# Designing a minibinder against a DUF4286 domain-containing protein from Capnocytophaga

The target is a DUF4286 domain-containing protein from Capnocytophaga, and the sequence below may be only one domain of it. The binder is a 79-residue helical miniprotein. Every structure and every outcome described here was computed; none was measured in an assay.

Target sequence: MKYIYNVTYHVAPQVAAQWQDWIAERLPQWLKQSHFAQVKILKIHLDHPDSEAFSLQYETEDKEIAARFQAEQELIHRQAIYEQFGEKVLSFGTLLEEKETLVSD

Starting binder sequence: MDAEELFKDEPEVQKFFDDPDFYIWLKEDHERFVKLMKKNGFELNERTEKVIQKVLKKYVAGRIGYNDVLDEFKKELKQ

A model of the two together, with the target as the first chain:
Amino acid sequence: MKYIYNVTYHVAPQVAAQWQDWIAERLPQWLKQSHFAQVKILKIHLDHPDSEAFSLQYETEDKEIAARFQAEQELIHRQAIYEQFGEKVLSFGTLLEEKETLVSD
Amino acid sequence: MDAEELFKDEPEVQKFFDDPDFYIWLKEDHERFVKLMKKNGFELNERTEKVIQKVLKKYVAGRIGYNDVLDEFKKELKQ
Repeated sequence: MKYIYNVTYHVAPQVAAQWQDWIAERLPQWLKQSHFAQVKILKIHLDHPDSEAFSLQYETEDKEIAARFQAEQELIHRQAIYEQFGEKVLSFGTLLEEKETLVSD
Repeated sequence: MDAEELFKDEPEVQKFFDDPDFYIWLKEDHERFVKLMKKNGFELNERTEKVIQKVLKKYVAGRIGYNDVLDEFKKELKQ
């Protein structure tokens, strides 16, 4: 069973390249500190062309790891982003649980 | 809490209105702010709820960080 903590970022275009480099540099340490096995970085295609959007999906089979991330690590990560980018990077996160995966025959 | 009314003057936050998960997160973070208010000895009433929403608005809009939230509560409650 897989738990996914999804963080959606909206990034002002003028800092999008900087934010992507900044986050890539930090993700290895963030994964290690939070004990997530992996993170997927997804580009979100929006109807709002005046910002770039991304999804970072932290995946684990351990419910406690995901719950601790939601309670503690998300706030630490959001604070770090706020200190670097202020209003130019906004985010929210949600805890997801994979219920079922269907594959076509 | 009516998120569309709270953020009617925050165009960057309004970009999240198309994502139902934003409203789930916003509710969870409102509860986090309520718990922080209570943990610091403030009663939960209509006045403190208005302060929570005002501070939450600033936080969601990226105008303050989470480390500023408690000080913002105290500032607003002294007015």

## The target's site

The site combines three kinds of surface. One is a strand surface with Thr8, His10, Leu90, Ser91, Phe92, Gly93 and Thr94. Beside it are helical residues: Gln70, Ala71, Glu74, Leu75, Arg78, Gln79 and Tyr82. Loops add Asp50, Ser51, Gly86 and Glu87. A binder therefore meets a greasy, partly aromatic patch around Leu90 and Phe92, with charged and polar groups around it. In the starting model, the binder's helices 2 and 3 covered the strands, while helix 3 also reached the target's helices along with helices 4 and 5.

## Helices 2 and 3 over the strands

The first design put serine in place of Asp21, at the start of the binder's helix 3, and was predicted to bind more tightly. Asp21 had rested against the target's Thr94, and Ser21 did the same. The likely gain is that a small, uncharged polar side chain suits threonine better than a full negative charge does. Ser21 entered the working design.

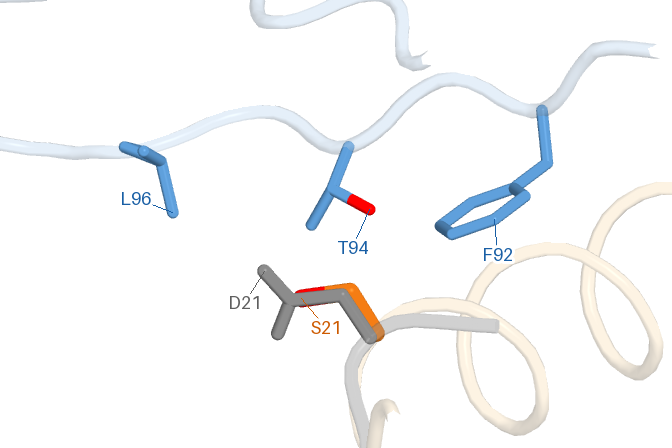
Serine in place of the binder's Asp21, with the target's Phe92, Thr94 and Leu96; the old side chain is gray, the new one orange and the target's residues blue. Each close-up shows one of several predicted models, with close polar atoms joined by dashes; the text follows the consensus of the predictions, so the two can differ.

Next came leucine in place of Val13 in helix 2, predicted to be strongly damaging. Both side chains only grazed the target's Leu90, so the local contact doesn't explain the drop. The changes lay elsewhere: Phe22 came off the target's Phe92, and the backbone hydrogen bonds from Tyr59 and Val60 to the target's Arg78 disappeared. The bulkier leucine may have disturbed how the binder sat. Val13 stayed.

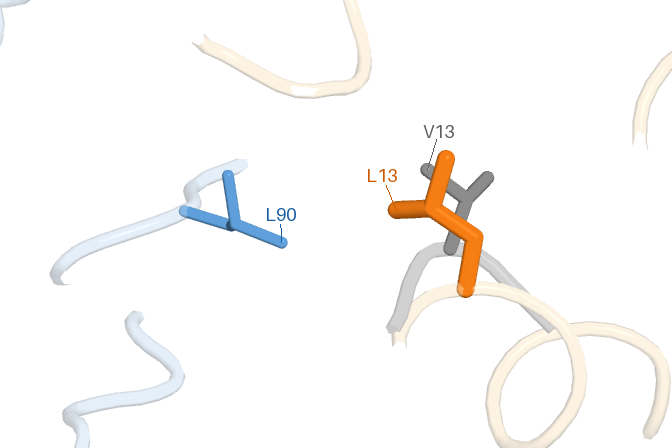
Leucine in place of the binder's Val13, near the target's Leu90.

The following design made three substitutions: threonine in place of Ser21, phenylalanine in place of Arg32 and leucine in place of Ala61. It was predicted to bind far more weakly, and its modelled placement was too uncertain to read contacts from. Beforehand, Arg32 in helix 3 had reached the backbone of the target's Gln70 through its side chain and lain against Leu75. Phenylalanine cannot make that hydrogen bond, which may have contributed, but the three changes cannot be separated. None was kept.

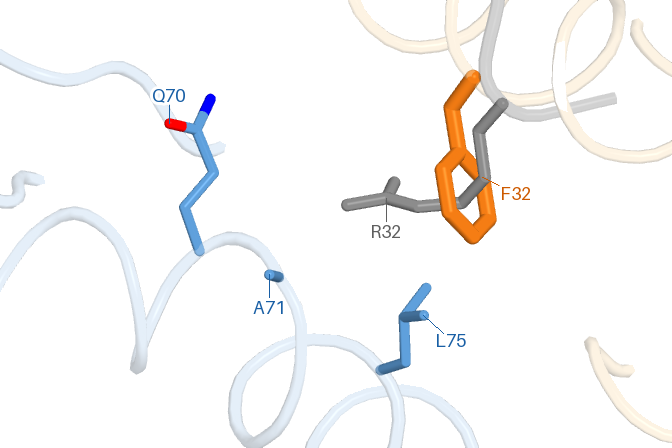
Phenylalanine in place of the binder's Arg32, with the target's Gln70, Ala71 and Leu75.

Methionine in place of Phe16, in the middle of helix 2, was predicted to be beneficial. Phe16 had covered the target's His10, Leu90 and Phe92, and Met16 covered the same three, although a hydrogen bond from Tyr59 to the target's Arg78 was lost. The contact list doesn't show why the change helped; methionine's flexible, nonpolar chain may simply fit this greasy patch better than a rigid ring. Met16 joined the working design.

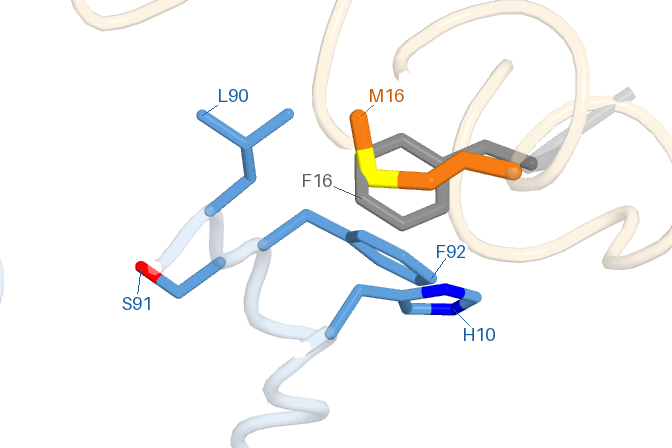
Methionine in place of the binder's Phe16, with the target's His10, Leu90, Ser91 and Phe92.

Asparagine in place of Asp2, in the loop at the binder's start, was predicted to be neutral. Neither residue had a lasting contact with the target, so removing this charge had little at the interface to affect. The working design kept Asp2.

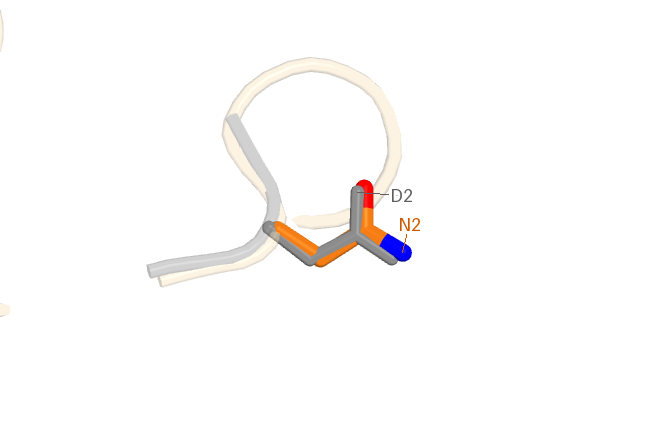
Asparagine in place of the binder's Asp2, with no target residue close enough to be drawn.

Position 16 came up again with alanine in place of Met16, and this was predicted to be severely deleterious. Alanine still met the target's Phe92 but no longer reached His10 or Leu90. Lys15 picked up a hydrogen bond to the backbone of the target's Asp50 and a contact with Ser51, while Trp25 lost its hydrogen bond to Glu74. The short side chain probably left part of the greasy patch uncovered. Met16 remained.

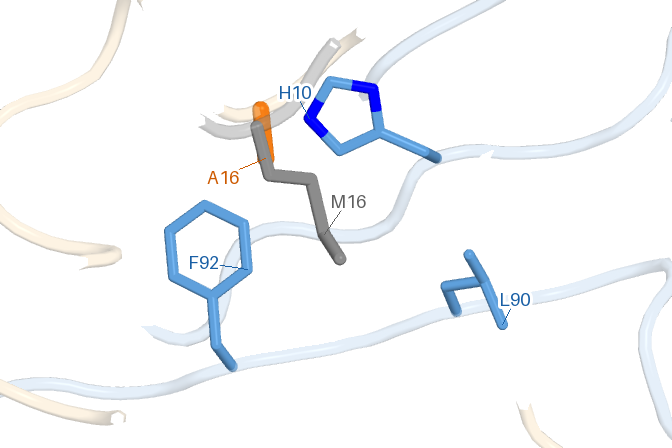
Alanine in place of the binder's Met16, with the target's His10, Leu90 and Phe92.

## Along helix 3

Another design combined glutamate in place of Asp29, phenylalanine in place of Met37 and glutamate in place of Lys38, all in helix 3. Together they were predicted to be advantageous. Only position 29 showed any change at the target: Glu29 came near Glu74, which has the same charge and would hardly be expected to help. The contacts therefore leave the gain unexplained, and it cannot be assigned to any one substitution. All three were carried forward.

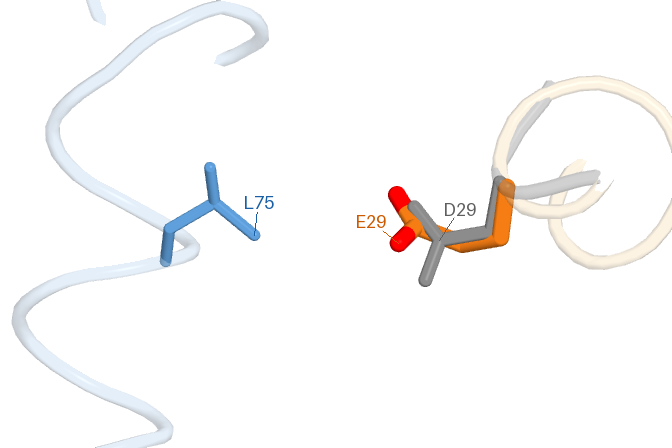
Glutamate in place of the binder's Asp29, near the target's Leu75.

Asparagine in place of Glu29 was then predicted to be tolerated, with almost no change in binding. It removed the negative charge near the target's Glu74 and made no lasting contact of its own. That like-charge approach was probably too weak to matter much. Glu29 stayed in the working design.

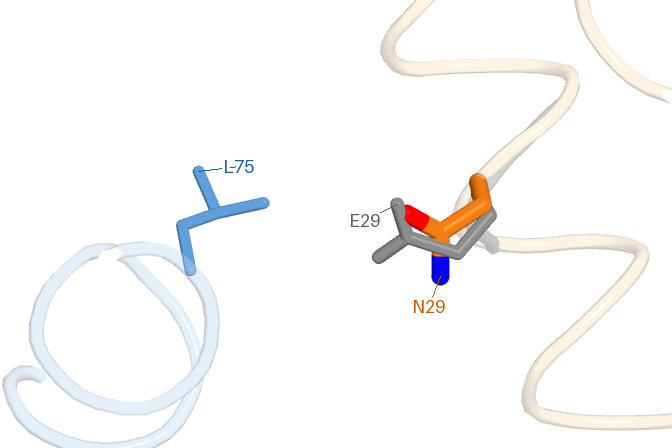
Asparagine in place of the binder's Glu29, near the target's Leu75.

## Helix 4 and the target's Arg78

Arginine in place of Tyr59, in helix 4, was predicted to bind more weakly. Tyr59 had lain against the target's Arg78 and held it with a backbone hydrogen bond; Arg59 lost both and only brushed Tyr82. Arg32 also ended up near Arg78 and gave up its hydrogen bonds to the backbone of Gln70 and Ala71, and Trp25 lost its bond to Glu74. Repulsion between positive charges is a plausible cause. Tyr59 was retained.

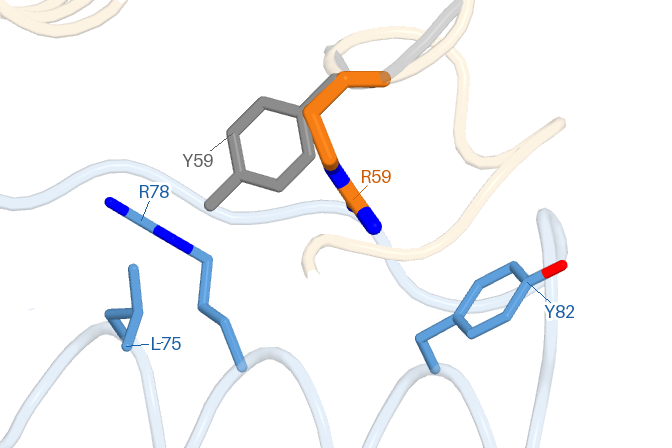
Arginine in place of the binder's Tyr59, with the target's Leu75, Arg78 and Tyr82.

A triple design had leucine in place of Phe22, asparagine in place of Glu28 and leucine in place of Asp68, and it was predicted to be neutral overall. Leu22 still covered the target's Phe92. Asn28 lost Glu28's hydrogen bond to Gln70, and Leu68 lost a faint contact with Tyr82, while Asn67 gained a hydrogen bond to Gln79. Keeping a nonpolar side chain against Phe92 may have helped the design hold level, though small gains and losses could also have cancelled. The working design did not change.

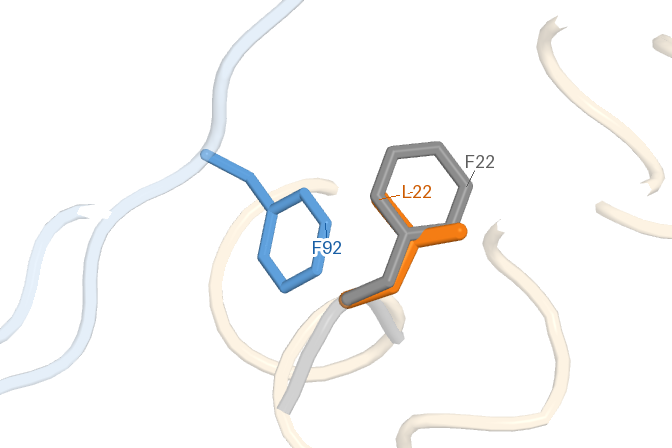
Leucine in place of the binder's Phe22, against the target's Phe92.

Alanine in place of Val60, also in helix 4, left predicted binding about where it was. Val60 had made a backbone hydrogen bond to the target's Arg78; Ala60 lacked it and lightly touched Arg78 and Leu90. That single bond was probably not decisive while Tyr59 still held the same arginine. Val60 was kept.

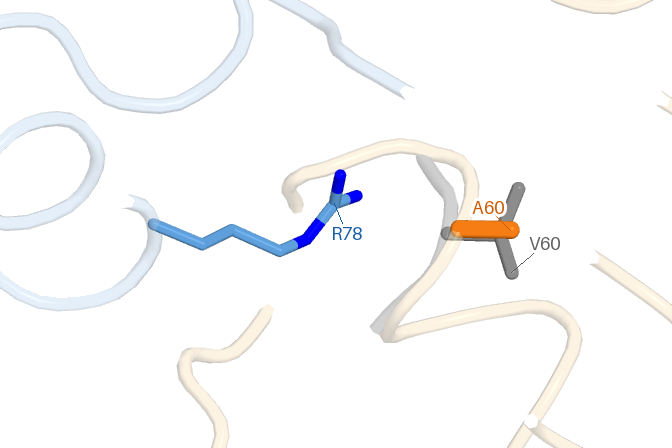
Alanine in place of the binder's Val60, near the target's Arg78.

The next design joined methionine in place of Glu29, lysine in place of Ala61 and valine in place of Ile64. It was predicted to be heavily damaging. Lys61 did settle against the target's Glu87, and Arg32 formed a salt bridge with Glu74. Against that, Ser21 left Thr94, Trp25 lost both its hydrogen bond to Glu74 and its contact with Gly93, and Val64 no longer touched Tyr82. New charge pairing evidently did not make up for whatever was lost, but no single substitution can be blamed. All three were dropped.

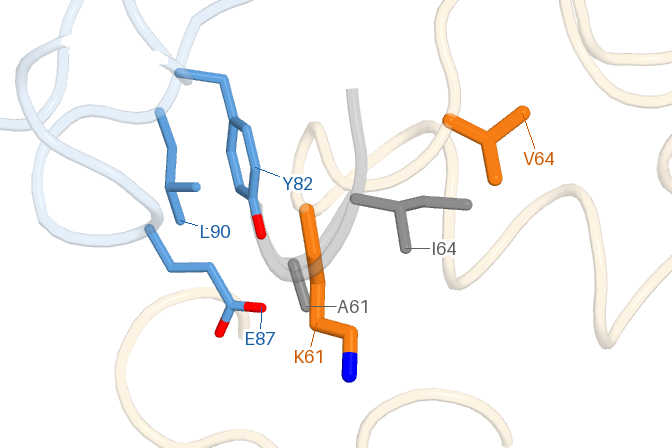
Lysine in place of the binder's Ala61 and valine in place of its Ile64, with the target's Tyr82, Glu87 and Leu90.

## The loop after helix 4

Methionine in place of Arg63 was predicted to bind far more weakly. Arg63 had made a backbone hydrogen bond to the target's Tyr82 and lain along Glu87. Met63 kept only the second contact, and without a positive charge to offer the glutamate. Arg32 also swapped its contacts with Gln70, Ala71 and Leu75 for a salt bridge with Glu74. Losing the charge beside Glu87 is a reasonable suspect. Arg63 stayed.

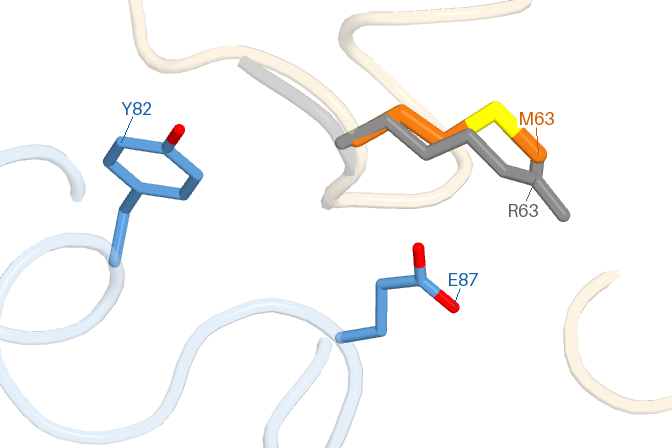
Methionine in place of the binder's Arg63, with the target's Tyr82 and Glu87.

Three more substitutions arrived together: valine in place of Glu12, tyrosine in place of Phe22 and threonine in place of Ile64. The design was predicted to be deleterious. Each new residue kept its predecessor's contact, with the target's Leu90, Phe92 and Tyr82 respectively. What disappeared was Met16's contact with Phe92 and Arg63's backbone hydrogen bond to Tyr82. Added polarity at positions 22 and 64 may have fitted poorly, but the design cannot tell them apart. The working design stood.

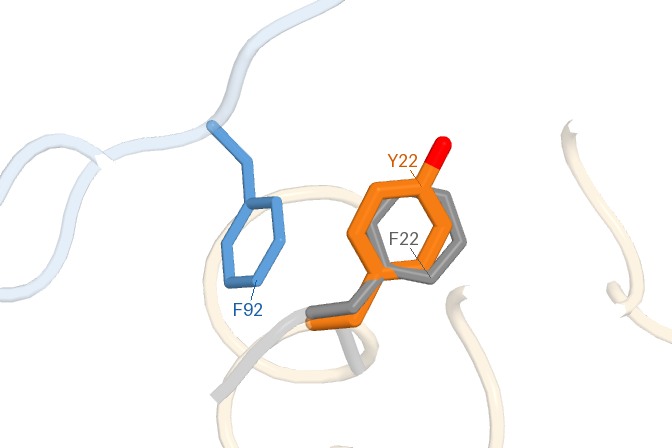
Tyrosine in place of the binder's Phe22, against the target's Phe92.

## Back to the strands

Leucine in place of Asp19, in the loop between helices 2 and 3, was predicted to be strongly deleterious. Both residues touched the target's Phe92, and no other contact changed, so the interface offers no explanation. One possibility is that this loop needs a polar residue for the binder's own sake. Asp19 was kept.

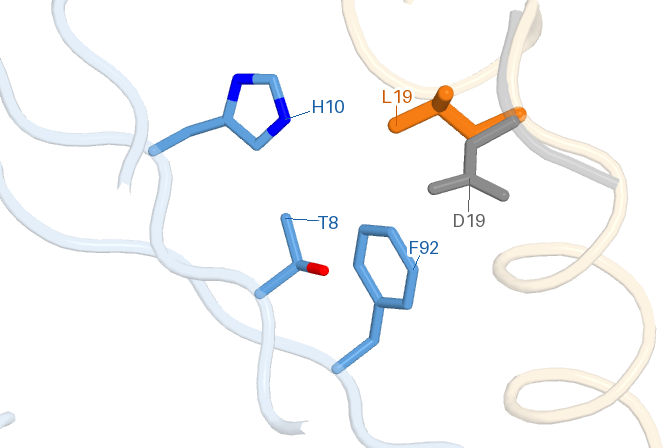
Leucine in place of the binder's Asp19, with the target's Thr8, His10 and Phe92.

A further design carried leucine in place of Met16, glutamate in place of Phe37 and threonine in place of Ala61, and its predicted binding was far weaker. Leu16 still met the target's His10, Leu90 and Phe92, but the binder as a whole shifted. Glu10 came near Glu87, Lys15 exchanged its salt bridge with Asp50 for a hydrogen bond to that residue's backbone, and Asp19 and Ser21 left Phe92 and Thr94. The shift probably accounts for much of the loss, but which substitution caused it is unknown. None was adopted.

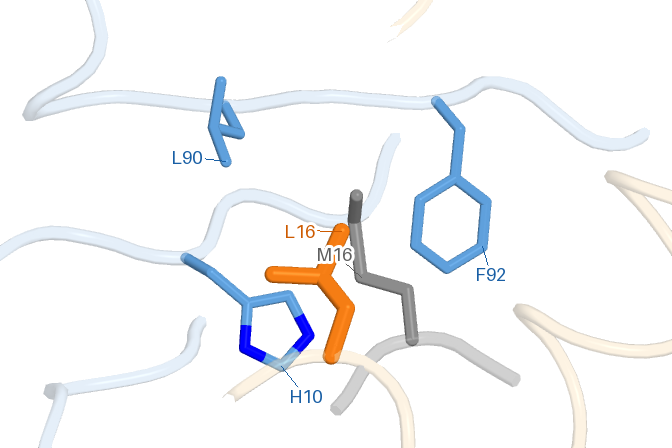
Leucine in place of the binder's Met16, with the target's His10, Leu90 and Phe92.

Isoleucine in place of Trp25, in helix 3, was predicted to be severely damaging. Trp25 had bonded to the target's Glu74 and covered Arg78, Phe92 and Gly93. Ile25 kept Phe92 and Gly93 and added Thr94, but lost Glu74 and Arg78. Nearby, Glu28 lost its bond to Gln70. Isoleucine is smaller, has no aromatic ring and cannot form the side-chain hydrogen bond, which fits the result. Trp25 stayed.

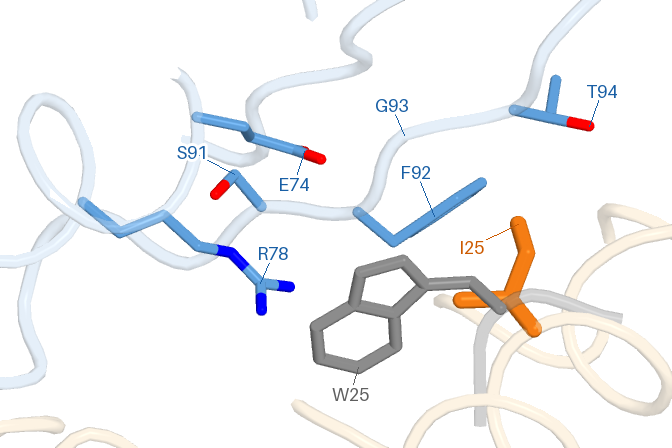
Isoleucine in place of the binder's Trp25, with the target's Glu74, Arg78, Ser91, Phe92, Gly93 and Thr94.

With lysine in place of Met16, binding was predicted to be much weaker. Lys16 still lay over the target's His10, Leu90 and Phe92, but it brought a positive charge close to Arg78, and Val60's backbone bond to that arginine was lost. A charge placed on a greasy patch beside another positive charge is a likely reason. Met16 was kept.

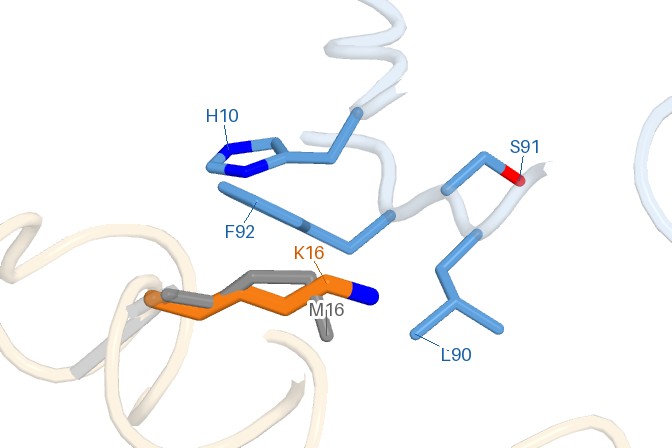
Lysine in place of the binder's Met16, with the target's His10, Leu90, Ser91 and Phe92.

## Tyr59 again

Tryptophan in place of Tyr59 was predicted to be tolerated, with no real change. Trp59 kept the backbone hydrogen bond to the target's Arg78, stayed against that residue and added Leu75. In exchange, Trp25 came off Arg78, and Arg63 lost its contacts with Tyr82 and Glu87. One large aromatic residue seems able to stand in for the other here. Tyr59 was retained.

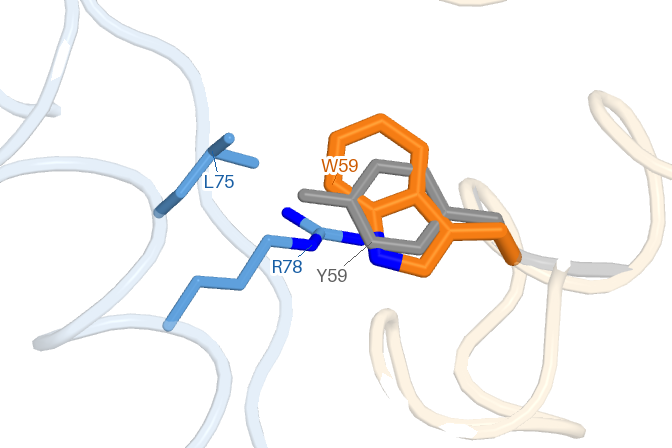
Tryptophan in place of the binder's Tyr59, with the target's Leu75 and Arg78.

## The final design

The best design overall was the one carrying Ser21, Met16, Glu29, Phe37 and Glu38, and it was predicted to bind far more tightly than the starting binder.

Final binder sequence: MDAEELFKDEPEVQKMFDDPSFYIWLKEEHERFVKLFEKNGFELNERTEKVIQKVLKKYVAGRIGYNDVLDEFKKELKQ

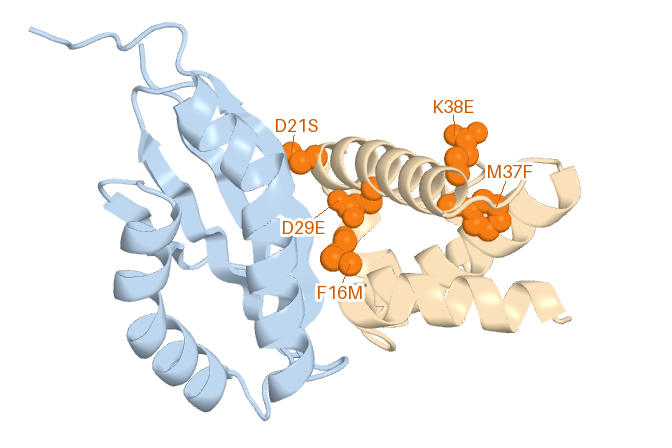
The whole final complex, with the target pale blue, the binder pale orange and the side chains that differ from the start shown as orange spheres.

## What this target wants from a binder

Over the target's His10, Leu90 and Phe92, the predictions favor a long, flexible, nonpolar side chain at binder position 16. Methionine did better than phenylalanine, while alanine and lysine were each strongly unfavorable alone. Leucine failed only in company, so it remains open. Position 22, also against Phe92, seems to want a nonpolar residue: leucine passed within a neutral group, and tyrosine appeared in a weaker one.

At position 25 the predictions favor tryptophan, which spans Phe92, Gly93, Arg78 and Glu74. At position 59 they favor a large aromatic residue beside Arg78, either tyrosine or tryptophan, and not a positive charge. At position 21, near Thr94, serine is preferred to aspartate. Arg63, near Glu87 and Tyr82, is worth keeping, as are Val13 and Asp19, although the contacts don't explain those last two. Arg32 probably matters for its reach to Gln70 and Ala71, but it was replaced only alongside other changes.

Positions 2, 29 and 60 look more forgiving, at least for the single substitutions tried. Replacing Ala61 with anything larger coincided with a large predicted loss every time, always in combination, so caution there is sensible but unproven. In general, the predictions favor avoiding extra positive charge near Arg78, and avoiding short or charged side chains over the Leu90 and Phe92 patch.